Scientist: How does a binder grip a helical surface where hydrophobic side chains lie among lysines and arginine? That is the problem at this site on a DUF3310 domain-containing protein.

The target is: MTQHNDIVNHPAHYTSCKSGIECIEIAELLPFCLGNCYKYLHRAGLKGDKLTDLKKSLWYARRAYLNDEKLPEKARVRILEVATHQDSQKRDILTQLAQKPIGAFYIYLKSYVSKYEHQ

The starting 64-residue minibinder is: QELTEEEEERREEMEPLEEVFEFAKAIVPGLPDPSEEAKRRLFLREVRSDEPISSEEEIRKILQ

Modelled complex:
């Protein structure tokens, strides 16, 4: 029986942040699609293929809009705090997530991902 | 000053339309400000398709 690899397969990119706020502490405050959208935005550029993570986040942003998900105030405040500790691109994206209605954020993110993929 | 529920719903409806028009203007410079209904058609096209709109011809057709 193999029993060894689960610890190795839990990568740190979801568990630490310069703000001291872990990804799960924000994602758990969010409705399902917004939570996944945030998770992949946080993870993008930290491990694996960045474009793939951005596309996953975009997919969940669209679903969040279609399901009329709302960003709770407590999550908004924490996302803005995390954003201040990020590089300029991730800071802008997370700030937009916290401040825009989800339909507007979806269009913003779609434009960003398109530019990223084709530049 | 705090928005009424109706004013907040209007904001949620309108900001996506303005965002999609800004995206369209980056592709087709000098677009005149279209009707609200035309912006809604463009927004719905973006919601319905995984591929971002990139064709000037398609944008002009949707917005007319």

Colleague: It has to cover the nonpolar atoms while accommodating the charges. Here two binder helices meet the target around its Pro101, Ala104 and Ile107. All structures and effects on binding are computed, not measured. Each design is compared with its parent, the best one so far.

Scientist: What does p.Pro16Ala/p.Phe23Arg do? The binder's Pro16 rests on target Gly103 and Ala104, and its Phe23 on target Ser111.

Colleague: Predicted affinity falls sharply, and the binder has no reliable placement. Arginine may be unwelcome near the target's lysines, but the two effects cannot be separated.

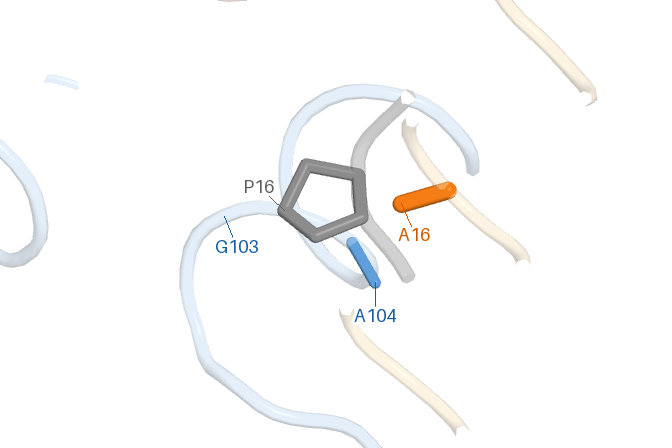
The p.Pro16Ala change beside target Gly103 and Ala104, with the old side chain gray, the new one orange and target residues blue. Each close-up shows one of several predicted models, with close polar atoms joined by dashes; the discussion ignores those that don't recur across predictions.

Scientist: And p.Arg11Gln/p.Glu12Gln? Both old residues touch target Pro101. Arg11 hydrogen-bonds to the backbone of target Gln99, and Glu12 forms a salt bridge with target Lys70.

Colleague: That ranks far worse, leaving the bound arrangement uncertain. Glutamine cannot form a salt bridge, which may matter, though either change could be responsible.

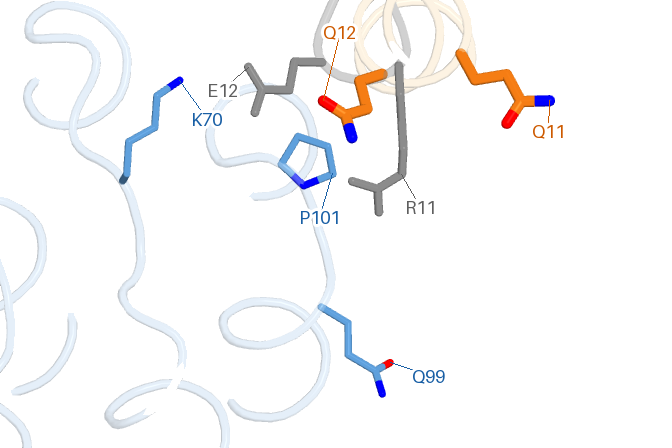
The p.Arg11Gln/p.Glu12Gln changes with target Lys70, Gln99 and Pro101.

Scientist: What about p.Asp50Glu/p.Pro52Ile in the loop? Asp50 only grazes target Lys110, while Pro52 lies against target Lys110 and Ser114.

Colleague: Computed binding goes up, and this becomes the parent. Glu50 hydrogen-bonds to target Trp59 and leans on target Arg62. Ile52 keeps proline's contacts, and binder Glu51 gains a backbone hydrogen bond with target Lys110. Longer reach and a freer backbone could both contribute.

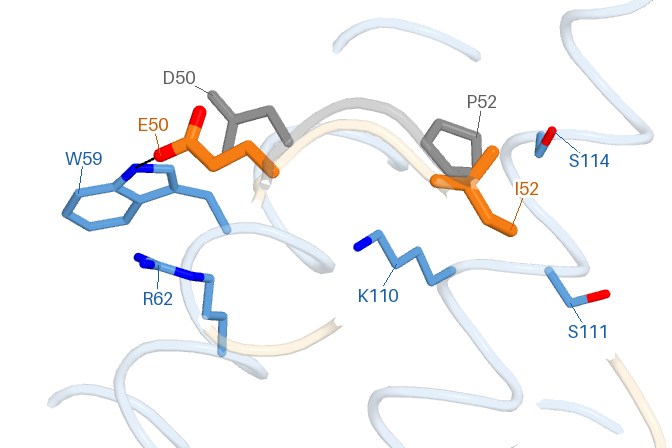
The p.Asp50Glu/p.Pro52Ile changes with target Trp59, Arg62, Lys110, Ser111 and Ser114.

Scientist: How does p.Phe23Gln fare, replacing the ring against target Ser111?

Colleague: It is expected to be a much weaker binder, with no dependable docking. Since this change stands alone, it suggests that the position needs a nonpolar surface that an amide cannot supply.

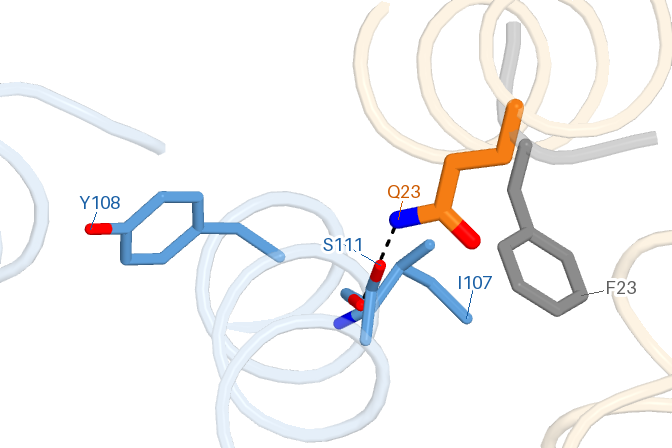
The p.Phe23Gln change near target Ile107, Tyr108 and Ser111.

Scientist: Binder Leu44, in the second helix, has no lasting contact with the target. What happens with p.Leu44Ala?

Colleague: The modelled interaction gets weaker. Alanine makes no lasting contact either, so perhaps leucine supports the binder's own packing.

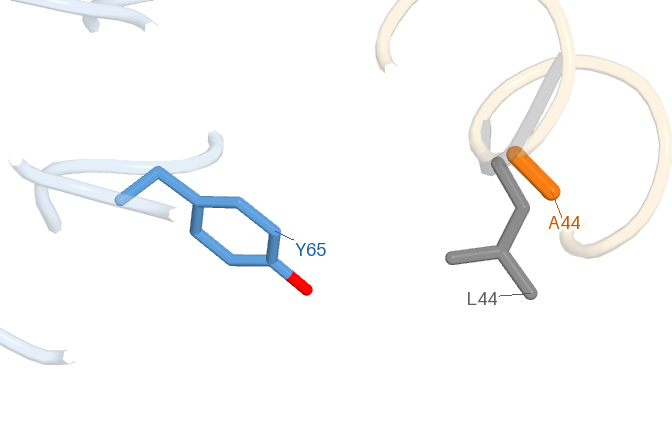
The p.Leu44Ala change with target Tyr65.

Scientist: And p.Glu50Lys, where the glutamate meets target Trp59 and Arg62?

Colleague: Computed binding goes down steeply, and no trustworthy complex emerges. Reversing the charge probably sets up repulsion with the target's arginine.

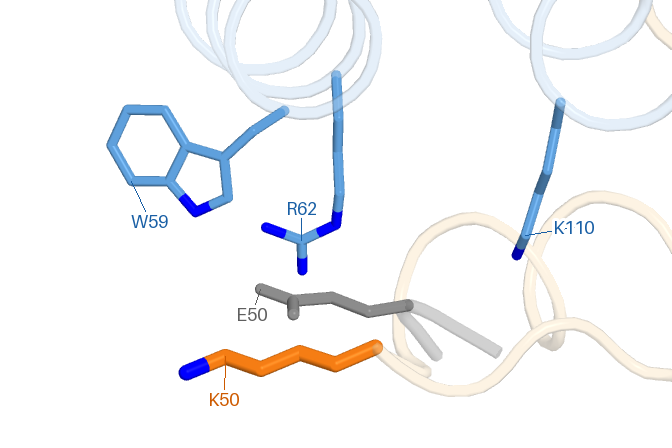
The p.Glu50Lys change among target Trp59, Arg62 and Lys110.

Scientist: What comes of p.Pro16Thr, at the proline over target Gly103 and Ala104?

Colleague: Predicted affinity rises, and the change carries forward. Thr16 keeps those contacts and adds a hydrogen bond to the backbone of target Ala104. Meanwhile binder Arg11 loses target Gln99 and Pro101, and binder Glu12 loses its bridge to target Lys70. A small hydroxyl-bearing side chain may suit this close approach, and removing proline may ease the helix.

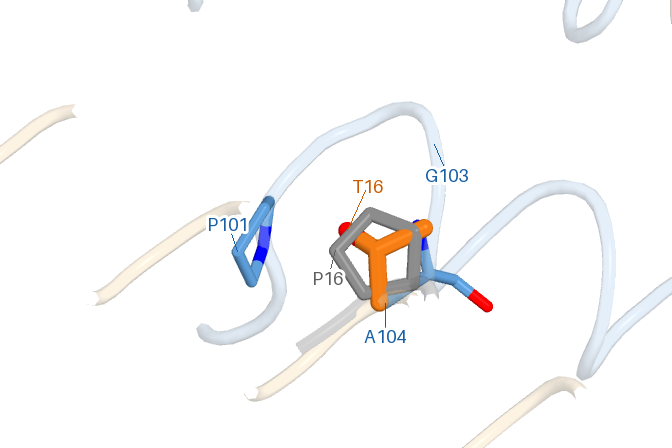
The p.Pro16Thr change beside target Pro101, Gly103 and Ala104.

Scientist: How about p.Glu9Arg/p.Ala26Glu? Neither of these first-helix residues consistently reaches the target.

Colleague: The design ranks better and is the new parent. Arg9 stays unengaged, but Glu26 hydrogen-bonds to target Ser111 and pairs with target Lys115. Binder Glu12 regains target Lys70, and binder Glu19 settles against target Lys100. Glu26's charge pairing is the likeliest explanation, although it is not isolated from the other change.

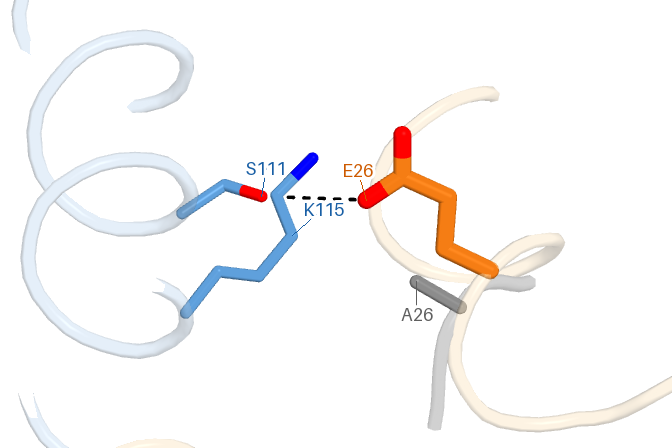
The p.Ala26Glu change with target Ser111 and Lys115.

Scientist: What of p.Phe21Lys/p.Glu46Trp? Phe21 has no regular target partner. Glu46 makes backbone hydrogen bonds with target Tyr106 and Lys110, touches target Ile107 and forms a salt bridge with that same lysine.

Colleague: The modelled interaction gets far weaker, and the binder's position is unresolved. Disturbed internal packing, a lost charge pair or both might explain it.

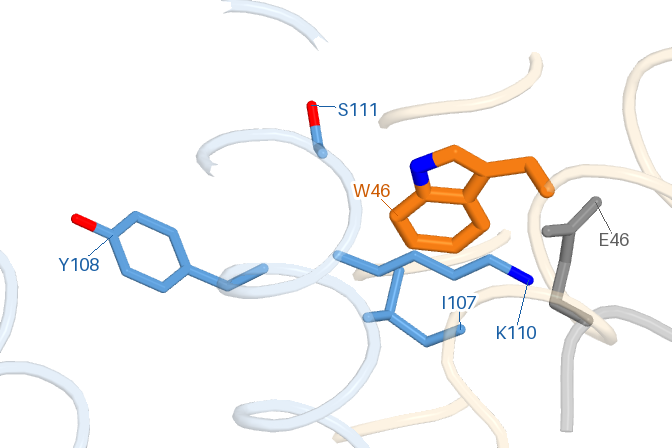
The p.Glu46Trp change, laid onto the parent's pose, with target Ile107, Tyr108, Lys110 and Ser111.

Scientist: And p.Glu46Trp alone, starting from those same contacts?

Colleague: It also ranks far worse. Trp46 keeps the backbone bond to target Tyr106 and lies on target Ile107 and Lys110, but the polar links to that lysine vanish. Binder Glu12, Glu19 and Ile53 also lose contacts. The bulky ring may shift how this particular design sits.

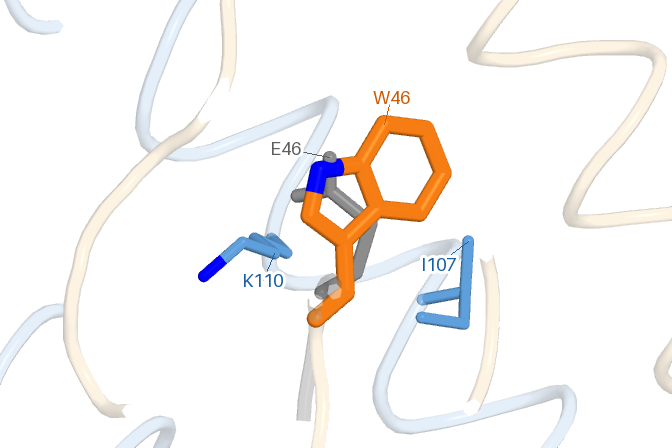
The p.Glu46Trp change against target Ile107 and Lys110.

Scientist: Binder Glu19 touches target Lys100, Ala104 and Ile107, with a salt bridge to the lysine. What does p.Glu19Ala do?

Colleague: Predicted affinity is about unchanged, so the parent stays. Ala19 touches only target Ala104. The bridge may gain little over leaving both charges in water.

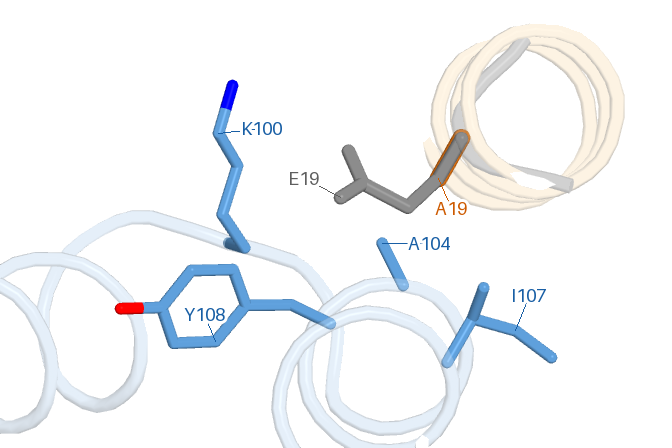
The p.Glu19Ala change with target Lys100, Ala104, Ile107 and Tyr108.

Scientist: Then p.Glu19Ala/p.Ile27Asn, replacing that glutamate and an isoleucine with no persistent target contact?

Colleague: Computed binding goes down. Ala19 again keeps only target Ala104, and Asn27 finds no partner there. Since p.Glu19Ala alone is neutral, suspicion falls on the asparagine.

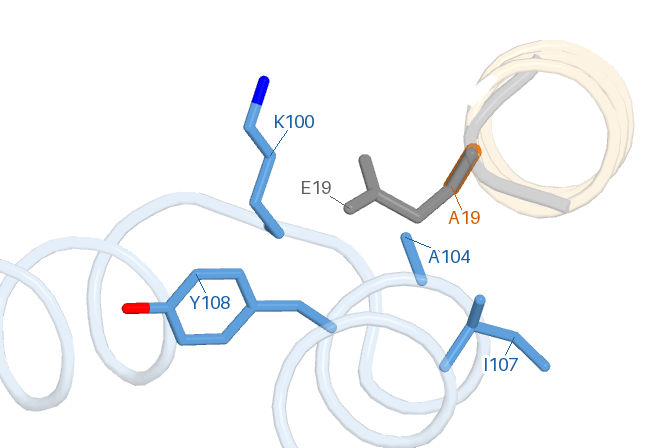
The p.Glu19Ala change beside target Lys100, Ala104, Ile107 and Tyr108.

Scientist: What about p.Glu46Trp/p.Ile52Pro? Glu46 holds target Tyr106, Ile107 and Lys110, and Ile52 now has a backbone hydrogen bond with that lysine.

Colleague: This is expected to be a far weaker binder. Trp46 again lacks the polar links to target Lys110, which Pro52 merely brushes. Binder Phe23 gains contact with that lysine, but binder Glu19 and Glu50 lose packing against target Lys100 and Arg62, respectively. Proline may constrain the loop, though tryptophan alone already costs a lot.

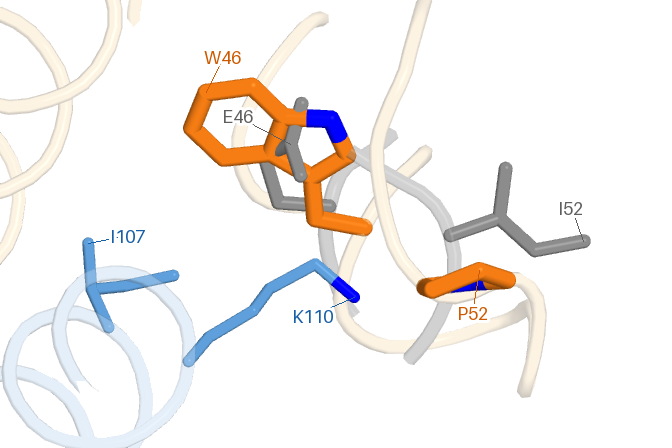
The p.Glu46Trp/p.Ile52Pro changes with target Ile107 and Lys110.

Scientist: And p.Pro34Ile, in a binder loop away from the target?

Colleague: Predicted affinity falls a long way. Ile34 is equally remote, and binder Ile53 loses target Ser114. Local contacts do not explain this; proline may set the loop's shape.

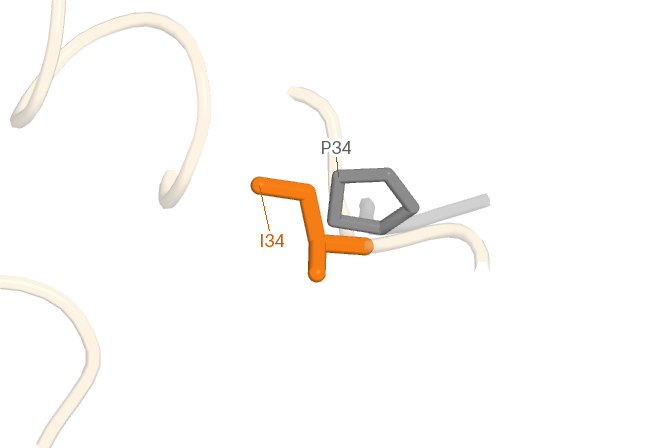
The p.Pro34Ile change, with no target residue near enough to draw.

Scientist: How does p.Glu19Ala/p.Glu46Trp fare? Both glutamates touch target Ile107, and they pair with target Lys100 and Lys110, respectively.

Colleague: It ranks about level with the parent, which is retained. Ala19 touches target Ala104 and Ile107, while Trp46 makes the same contacts as before. Binder Glu15 now pairs with target Lys100, and binder Phe23 and Glu50 reach target Lys110 and Trp59, although binder Glu12 loses its bridge. Perhaps the smaller alanine lets the binder resettle around tryptophan. Evidently Glu46's salt bridge is dispensable in some settings, and effects need not add up.

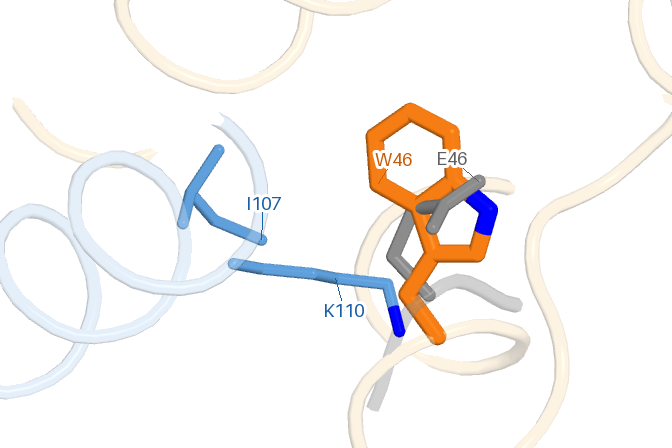
The p.Glu46Trp change beside target Ile107 and Lys110.

Scientist: What does p.Ile27Asn do by itself, given that the isoleucine has no stable hold on the target?

Colleague: The modelled interaction gets weaker. Asn27 has no hold either, and binder Glu12 loses target Lys70. Asparagine may unsettle the helix or its packing, which also fits its pairing with p.Glu19Ala.

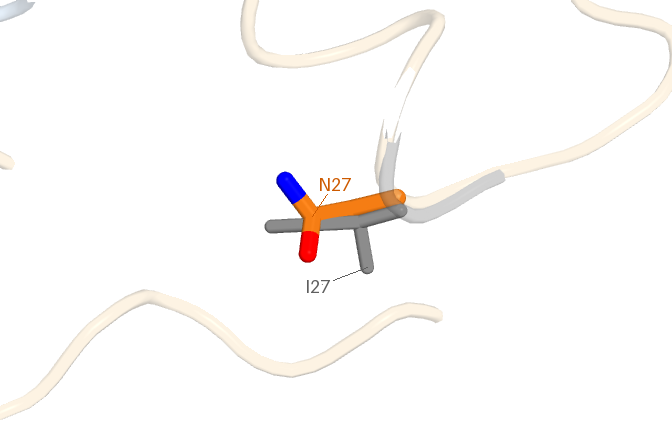
The p.Ile27Asn change, with no target residue within drawing range.

Scientist: And p.Glu19Phe/p.Glu46Asp, at the glutamates bridging to target Lys100 and Lys110?

Colleague: Computed binding goes down greatly, with no credible bound geometry. Phenylalanine could crowd the interface, or aspartate could fall short despite keeping the charge. Neither is examined alone.

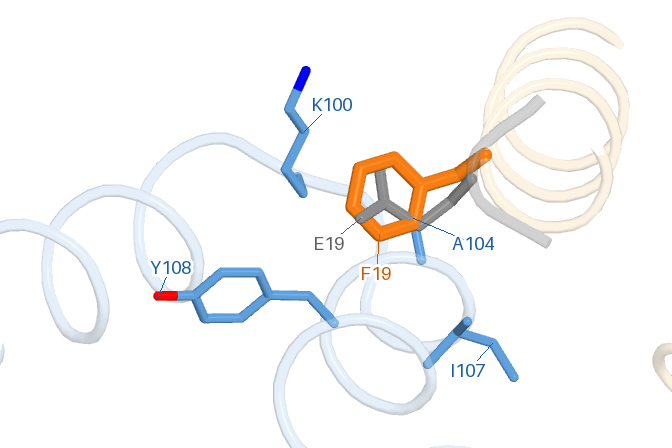
The p.Glu19Phe change with target Lys100, Ala104, Ile107 and Tyr108.

Scientist: What about p.Thr16Gln/p.Glu51Asp? Thr16 sits on target Gly103 and Ala104, and Glu51 pairs with target Lys55.

Colleague: It ranks worse. Gln16 keeps threonine's contacts, while Asp51 loses its grip on the target. The shorter acid probably cannot reach, though glutamine's size may contribute too.

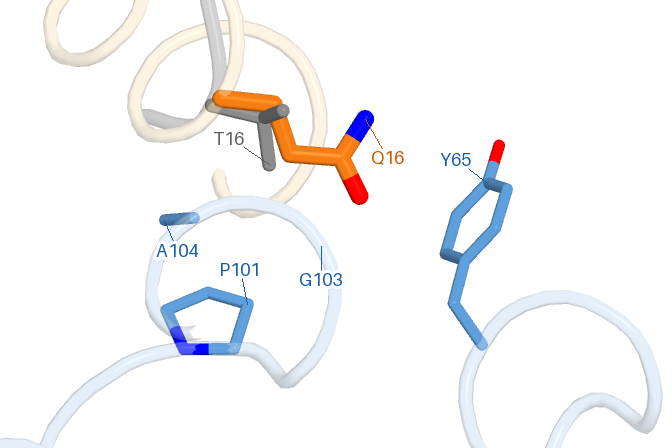
The p.Thr16Gln change near target Tyr65, Pro101, Gly103 and Ala104.

Scientist: Which design is best overall?

Colleague: The one carrying p.Glu9Arg/p.Pro16Thr/p.Ala26Glu/p.Asp50Glu/p.Pro52Ile. It ranks far better than the start, and its interface is predicted with confidence.

Its sequence is: QELTEEEERRREEMETLEEVFEFAKEIVPGLPDPSEEAKRRLFLREVRSEEIISSEEEIRKILQ

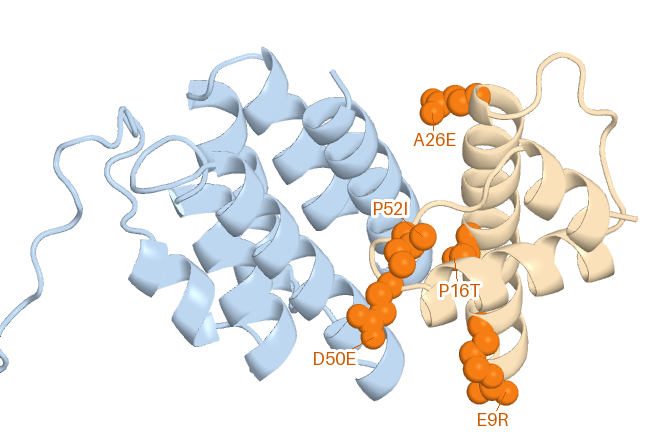
The whole final complex, with the target pale blue, the binder pale orange and side chains that differ from the start as orange spheres.

Scientist: So what does this target want from a binder?

Colleague: The predictions favor a nonpolar center bordered by acids. Binder Phe23, Phe43 and Val47 together cover target Tyr65, Tyr106 and Ile107, though only Phe23 is varied here. Over target Gly103 and Ala104, compact threonine is preferred to proline at binder position 16.

Around that center, binder glutamates 12, 26, 46 and 51 pair with target Lys70, Lys115, Lys110 and Lys55, respectively. Binder Glu50 lies by target Arg62, and the loop's backbone hydrogen-bonds with target Tyr106 and Lys110. Not every bridge matters equally: binder Glu19 can become alanine, and tryptophan at binder position 46 is tolerated only alongside that change.

The predictions argue against a polar residue at binder position 23, a positive charge at 50 and, less certainly, shorter acids at 46 and 51. They also favor keeping binder Ile27, Pro34 and Leu44, which probably maintain the shape that presents the interface.